# Mutating a nanobody against an XRE family regulator

The target is a DNA-binding XRE family transcriptional regulator from Alicyclobacillus sacchari, possibly just one domain of it. The site centres on a helix rich in lysine and arginine near the N-terminus, together with the loop that follows. The binder is a nanobody of 123 residues, numbered sequentially along its chain. All structures and binding outcomes here came from computer prediction, and none was measured.

Target sequence: MSDVFGRKLRAFRKLKNLTQIELAEKLAVSVAIVGSLERGTRVPTPQLVGEISRILQVSEDELFGRSASDVVGNDDTQARRNVR

Starting nanobody: QVQLVESGGGLVQAGGSLRLSCTASGRTSSIDIMAWFRQAPGKERDRVSAILLKYGYTWYHDSVKGRFTISRDNAKNTVYLQMNSLKPEDTAVYYCAALRSGYIADDDGYDYWGQGTQVTVSS

Predicted structure:
Amino acid sequence: MSDVFGRKLRAFRKLKNLTQIELAEKLAVSVAIVGSLERGTRVPTPQLVGEISRILQVSEDELFGRSASDVVGNDDTQARRNVR
Amino acid sequence: QVQLVESGGGLVQAGGSLRLSCTASGRTSSIDIMAWFRQAPGKERDRVSAILLKYGYTWYHDSVKGRFTISRDNAKNTVYLQMNSLKPEDTAVYYCAALRSGYIADDDGYDYWGQGTQVTVSS
């Protein structure tokens, strides 16, 4: 579970120019929870996934690597954009 | 083991445009994000824009939204910053930075940095 979610969380958090502390503050959780989510040692609740999706402006499918952009191979399309 | 080289800086009049380039070499397959930072004299270094290389998602600082566009050419391992409607306030040294994939203990920084390129916008 999910190494993909944790990697995606870290990548989108860094894209949005947020530290782990800043994301934790926006989620009203401890920084330890954000760290464990990014490392893949904690399974997020559905409520937390929804809050992460809203704050980072990224769909849940993107966070779990279930979008078309995540197909394995060299298809590097520019079809997806974050909502700002 | 990644090297970043910026180019395209220079002197331009207010209202003008420049395109910066950053080419990555070395072990580039592990790079998740490439970003542009800038630092004016006596000021802190601030992030201007960033792109997730695999997915193409972008981010812009509010001060440059609508004027600057980040883009990528993955075949050349290059990102670009198209800077339009330049203002004297955009004068700075612009740095390219790259973030590796995976978790690192000091997770708030960027792993690789270029030498910087000067952008000067005259009034």
């Amino acid at each position: 579970m999910s190494d993909v979610f944790g990697r995606k969380l870290r990548a989108f958090r860094k894209l949005k120019n947020l530290t782990q502390i800043e994301l934790a503050e926006k989620l009203a959780v401890s920084v330890a929870i954000v760290g464990s989510l990014e490392r893949g040692t904690r399974v997020p609740t559905p409520q937390l996934v929804g809050e992460i999706s809203r704050i980072l402006q990224v769909s849940e499918d993107e966070l779990f690597g279930r979008s078309a952009s995540d197909v394995v191979g060299n298809d590097d399309t520019q079809a997806r954009r974050n909502v700002r | 083991q990644v090297q970043l080289v910026e180019s395209g800086g220079g002197l331009v009049q207010a209202g003008g445009s420049l395109r910066l380039s950053c080419t990555a070499s070395g072990r580039t397959s592990s790079i998740d994000i490439m970003a542009w930072f800038r630092q004016a004299p006596g000021k802190e270094r601030d992030r201007v824009s960033a792109i997730l290389l695999k997915y193409g998602y972008t981010w812009y600082h509010d001060s440059v939204k609508g004027r600057f566009t980040i883009s990528r050419d993955n075949a050349k391992n290059t990102v670009y910053l198209q800077m339009n409607s330049l203002k004297p306030e955009d004068t700075a040294v612009y740095y390219c930075a790259a973030l590796r994939s995976g978790y690192i203990a000091d997770d708030d920084g960027y792993d690789y940095w270029g030498q910087g390129t000067q952008v000067t916008v005259s009034s």

Each mutant was made from the incumbent, the best nanobody up to that point, and compared with it.

## Tyrosine in place of Trp59

The predicted binding outlook for tyrosine in place of Trp59 was negative. This CDR2 tryptophan had rested against the target's Leu15, Lys16 and Asn17, and the mutant could not be placed reliably. Tyrosine is also aromatic, but its smaller ring may have covered too little of that stretch. The starting design remained the incumbent.

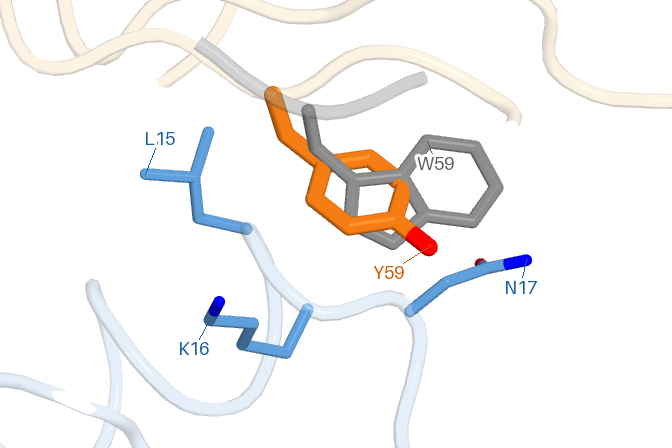
Tyrosine in place of Trp59 near the target's Leu15, Lys16 and Asn17, with the old side chain gray, the new one orange and target residues blue. Here and below, any dashes link polar atoms that lie close in one sampled model; the text follows the consensus of the predictions, so the two can differ.

## Proline in place of Asp107

With proline in place of Asp107, recognition of the target was predicted to improve. The CDR3 aspartate had formed salt bridges with the target's Arg10 and Arg13, but also sat near the like-charged Glu38. Proline gave up those bridges, kept a backbone hydrogen bond to the target's Lys14, added one to Arg13 and leaned against Gln20.

Elsewhere, the nanobody's Ile33 reached the target's Ala11, while its Tyr103 met Arg10 and hydrogen-bonded to the backbone of Glu38. Relief of charge repulsion and a stiffer loop may have outweighed the lost bridges. This mutant became the incumbent.

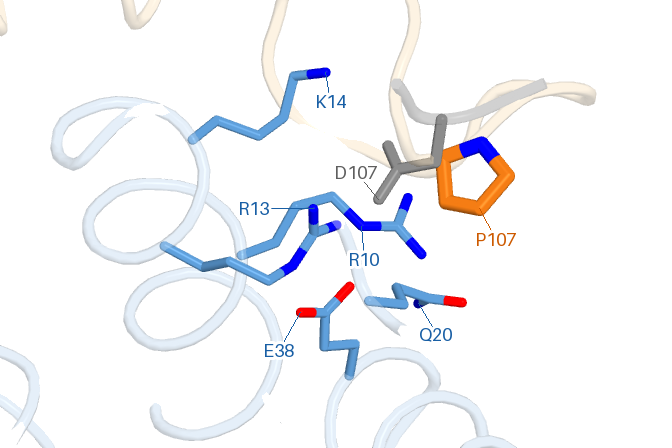
Proline in place of Asp107, with the target's Arg10, Arg13, Lys14, Gln20 and Glu38.

## Leucine in place of Trp59 and tryptophan in place of Leu99

The predicted effect of leucine in place of Trp59 and tryptophan in place of Leu99 was strongly negative, and no dependable pose emerged. One mutation removed the broad ring from the target's Leu15, Lys16 and Asn17. The other added bulk where a CDR3 leucine had lain against the target's Lys14. Either could have been responsible, and both were discarded.

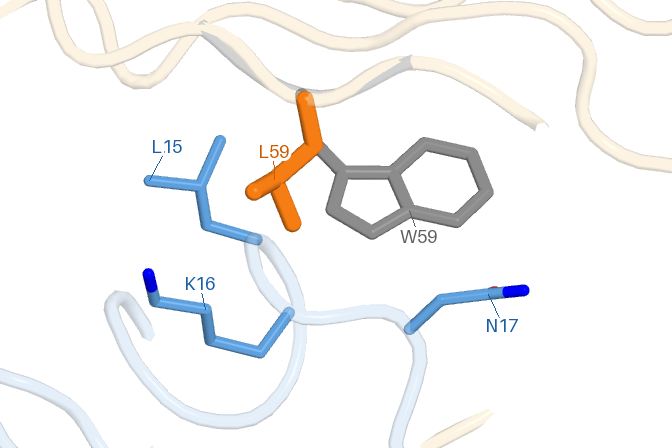
Leucine in place of Trp59, overlaid on the incumbent's pose, with the target's Leu15, Lys16 and Asn17.

## Alanine in place of Leu99

For alanine in place of Leu99, the computed binding outlook was very poor, with no trustworthy model of the complex. Lysine has a long hydrocarbon stem beneath its charge, which suits a nonpolar neighbour such as leucine. Alanine was probably too short to support the target's Lys14 in that way, and Leu99 stayed.

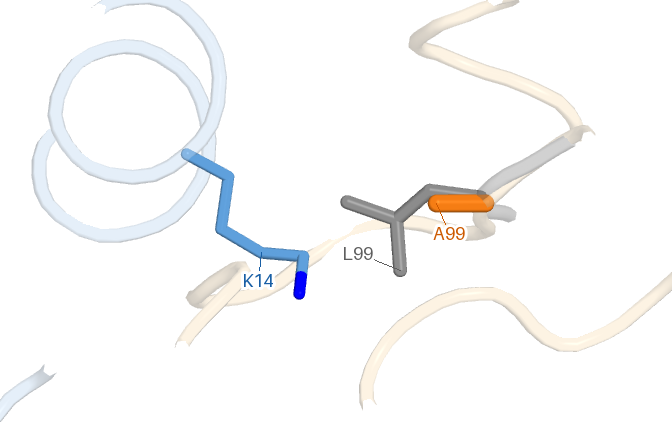
Alanine in place of Leu99, overlaid on the incumbent's pose, with the target's Lys14.

## Serine in place of Leu52 and glutamine in place of Tyr110

Given serine in place of Leu52 and glutamine in place of Tyr110, predicted recognition deteriorated sharply. The CDR2 leucine had nestled against the target's Phe12 and Leu15, and the CDR3 tyrosine had flanked its Lys14. The mutant's position was uncertain. Both mutations traded nonpolar surface for smaller polar groups, a plausible cost that could not be divided between them. Neither was kept.

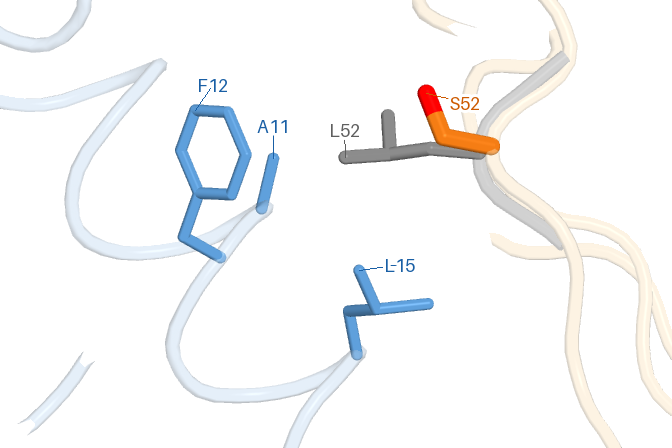
Serine in place of Leu52, overlaid on the incumbent's pose, with the target's Ala11, Phe12 and Leu15.

## Phenylalanine in place of Ala50

The modelled effect of phenylalanine in place of Ala50 on binding was severely negative. This CDR2 alanine had only grazed the target's Leu15, but a light contact need not mean spare room. The ring may have crowded Leu15 or the nanobody side chains around it, though no reliable pose was available to show this. Alanine was retained.

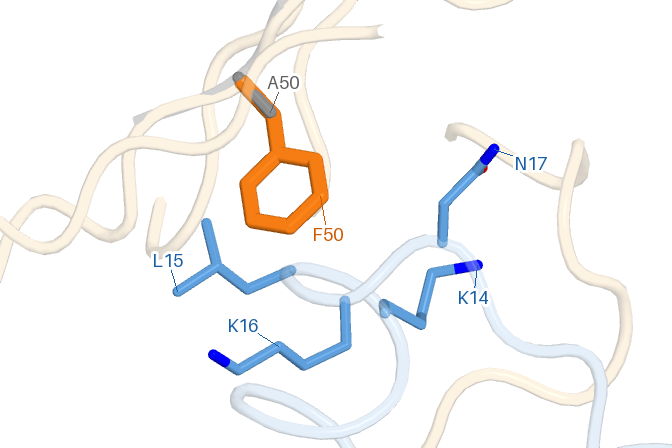
Phenylalanine in place of Ala50, overlaid on the incumbent's pose, with the target's Lys14, Leu15, Lys16 and Asn17.

## Valine in place of Ile33

Valine in place of Ile33 had a much worse predicted binding outlook than the incumbent. The CDR1 isoleucine had fitted against the target's Ala11, Lys14 and Leu15, whereas the mutant found no convincing placement. Valine is just one carbon smaller, so the result suggested a close fit that needed isoleucine's full length. The mutation was dropped.

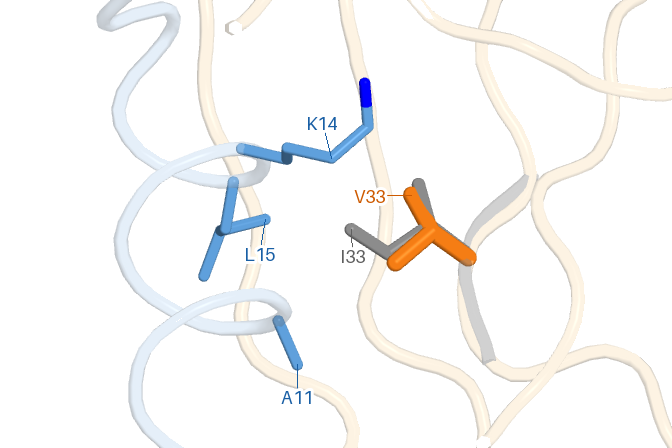
Valine in place of Ile33, overlaid on the incumbent's pose, with the target's Ala11, Lys14 and Leu15.

## Threonine in place of Asp108

With threonine in place of Asp108, recognition was expected to deteriorate greatly. The CDR3 aspartate had formed a salt bridge with the target's Arg13, touched Thr19 and hydrogen-bonded to the backbone of Gln20, while its own backbone bonded to Lys14. The mutant's pose was unresolved, but neutral threonine cannot form a salt bridge, which may explain the loss. Asp108 stayed.

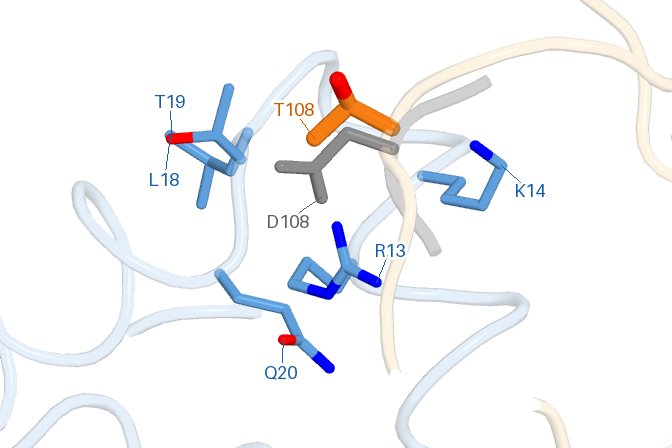
Threonine in place of Asp108, overlaid on the incumbent's pose, with the target's Arg13, Lys14, Leu18, Thr19 and Gln20.

## Lysine in place of Tyr110

The effect of lysine in place of Tyr110 on predicted binding was negative. The tyrosine had lain alongside the target's Lys14, and the mutant gave no firm pose. Losing the ring probably removed support for that lysine, and a positive charge beside it may have added repulsion. The incumbent stood.

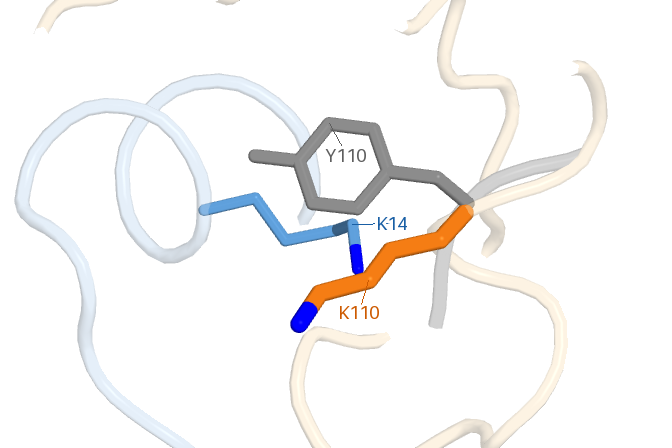
Lysine in place of Tyr110, with the target's Lys14.

## Tryptophan in place of Ile104 and isoleucine in place of Gly109

The computed outlook for tryptophan in place of Ile104 and isoleucine in place of Gly109 was strongly negative. Within CDR3, Ile104 had brushed the target's Arg10, and the backbone of Gly109 had hydrogen-bonded to its Lys14. Added bulk at either position could have distorted the loop, but the mutant could not be positioned with confidence. Both mutations were set aside.

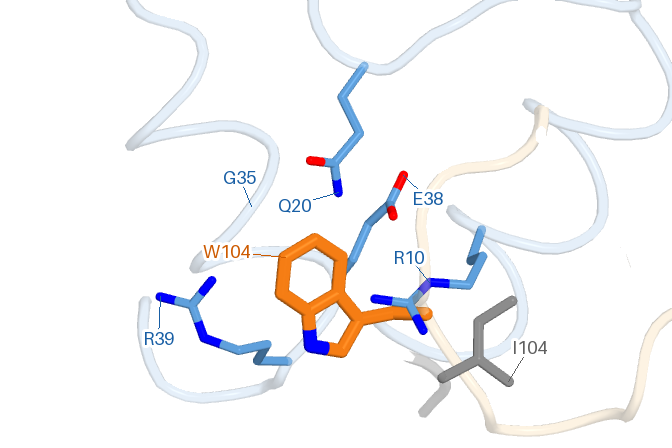
Tryptophan in place of Ile104, overlaid on the incumbent's pose, with the target's Arg10, Gln20, Gly35, Glu38 and Arg39.

## Glycine in place of Leu99

With glycine in place of Leu99, modelled recognition fell steeply and the pose became unreliable. Glycine offered no side chain to the target's Lys14 and may also have loosened CDR3. Together with the alanine mutant, it suggested that this position needed substantial nonpolar surface. Leucine again stayed.

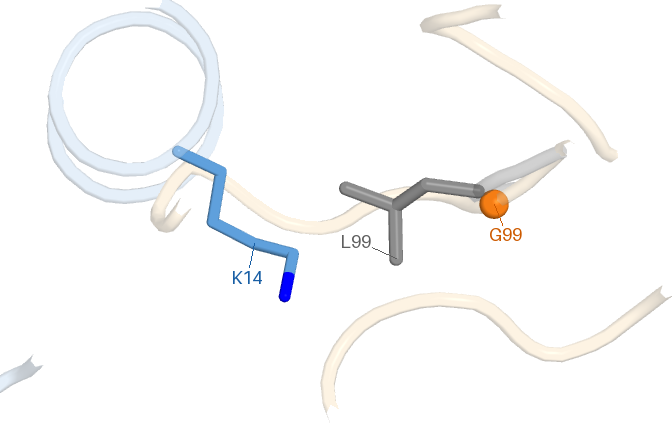
Glycine in place of Leu99, overlaid on the incumbent's pose, with the target's Lys14.

## Serine in place of Ile104 and aspartate in place of Pro107

Serine in place of Ile104 and aspartate in place of Pro107 had a large negative effect on predicted binding, leaving no credible pose. Ile104 had made light contact with the target's Arg10, while Pro107 had engaged Arg13, Lys14 and Gln20. Restoring aspartate undid the earlier favorable mutation and probably contributed, but serine's share was unknown. Neither was adopted.

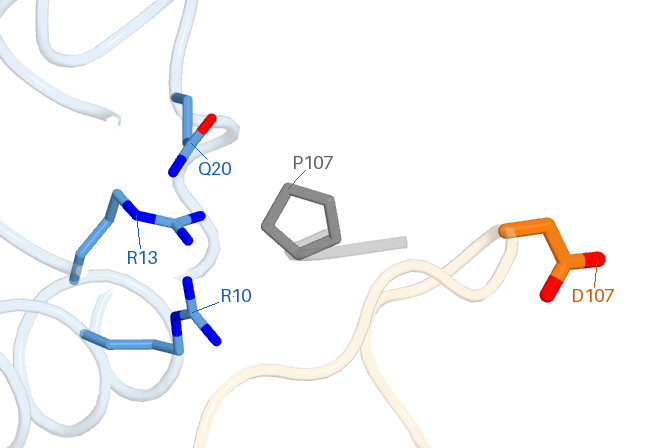
Aspartate in place of Pro107, overlaid on the incumbent's pose, with the target's Arg10, Arg13 and Gln20.

## Glutamate in place of Lys54 and asparagine in place of Tyr55

The predicted binding outlook for glutamate in place of Lys54 and asparagine in place of Tyr55 was strongly positive. In CDR2, the lysine had formed a salt bridge with the target's Asp70, and the tyrosine had hydrogen-bonded to Lys8 and Asp70 while resting on Ser69. Glutamate instead formed a salt bridge with the target's Lys8, and asparagine only skimmed Phe12 and Glu62.

The pose shifted, and the nanobody's Tyr103 lost its contacts with the target's Arg10 and Glu38. An acid may have suited the basic helix better, or the smaller asparagine may have let CDR2 settle, but neither mutation was tested alone. Both were carried into the new incumbent.

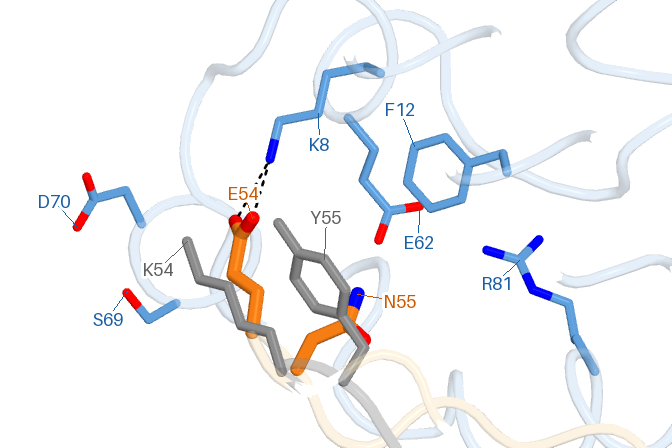
Glutamate in place of Lys54 and asparagine in place of Tyr55, with the target's Lys8, Phe12, Glu62, Ser69, Asp70 and Arg81.

## Isoleucine in place of Gly109

With isoleucine in place of Gly109, this time alone, recognition was predicted to deteriorate. The glycine's backbone hydrogen bond to the target's Lys14 disappeared, leaving only glancing contacts with Arg10 and Lys14. A branched side chain probably kept the backbone from approaching as before. Glycine was retained.

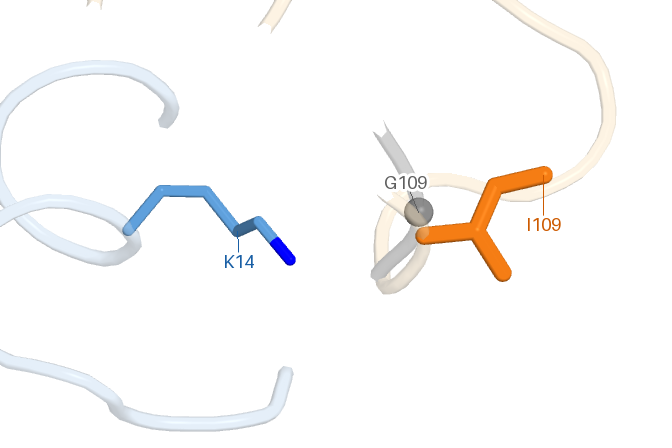
Isoleucine in place of Gly109, with the target's Lys14.

## Leucine in place of Thr58 and glutamate in place of Asp108

The computed effect of leucine in place of Thr58 and glutamate in place of Asp108 on binding was about neutral. Position 58 in CDR2 stayed peripheral, brushing the target's Leu15, Gln78 and Arg81 instead of Leu15 and Asn82. Glutamate preserved the aspartate's contacts with the target's Arg13, Lys14, Thr19 and Gln20, and the nanobody's Pro107 regained a backbone hydrogen bond to Lys14.

Set beside the threonine mutant, this suggested that charge mattered more than exact length at position 108. The incumbent was unchanged.

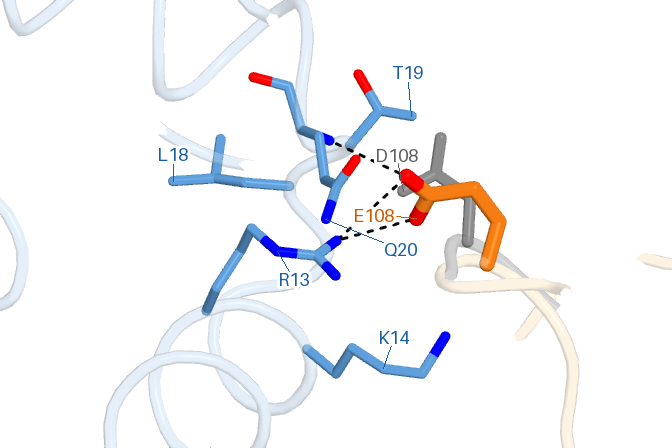
Glutamate in place of Asp108, with the target's Arg13, Lys14, Leu18, Thr19 and Gln20.

## Phenylalanine in place of Leu52 and valine in place of Ile104

For phenylalanine in place of Leu52 and valine in place of Ile104, the predicted binding outlook was decidedly worse, by a wide margin. Phenylalanine kept the leucine's contacts with the target's Phe12 and Leu15 and added Ala11, while valine, like isoleucine, just reached Arg10. These contacts did not explain the decline, and neither mutation could be singled out. Both were left behind.

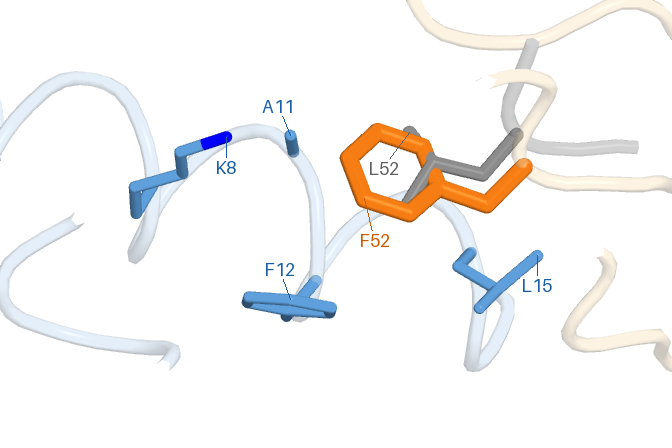
Phenylalanine in place of Leu52, with the target's Lys8, Ala11, Phe12 and Leu15.

## What the target wants from a binder

The best design carried glutamate in place of Lys54, asparagine in place of Tyr55 and proline in place of Asp107. It was predicted to bind far better than the starting nanobody, with a confidently modelled interface.

Final nanobody: QVQLVESGGGLVQAGGSLRLSCTASGRTSSIDIMAWFRQAPGKERDRVSAILLENGYTWYHDSVKGRFTISRDNAKNTVYLQMNSLKPEDTAVYYCAALRSGYIADPDGYDYWGQGTQVTVSS

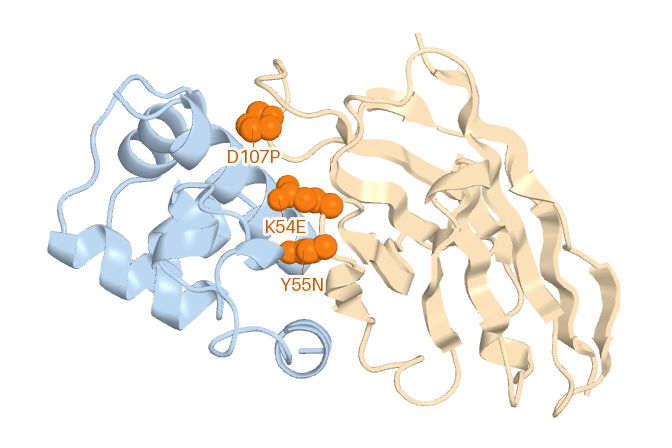
The whole final complex, with the target pale blue, the nanobody pale orange and side chains that differ from the start as orange spheres.

The predictions favored closely fitted nonpolar side chains around the target's Phe12, Lys14 and Leu15. The nanobody supplied isoleucine at 33, leucine at 52 and 99, tryptophan at 59 and tyrosine at 110, with a small alanine at 50. Its Arg47 also hydrogen-bonded to the target's backbone at Lys14 and Leu15, and its Tyr57 to Glu62, though neither was varied.

They also favored acids facing the target's basic residues: aspartate or glutamate at 108 for Arg13 and, as part of the pair with Asn55, glutamate at 54 for Lys8. The nanobody's untested Asp62 likewise paired with the target's Arg84. At 107, however, proline was preferred to an acid lying near the target's Glu38, and at 109 glycine preserved a backbone hydrogen bond.

The changes to avoid, by these predictions, were shrinking the side chains at 33, 59 or 99, adding bulk at 50 or 109, removing the charge at 108, and placing a positive charge at 110 beside the target's Lys14.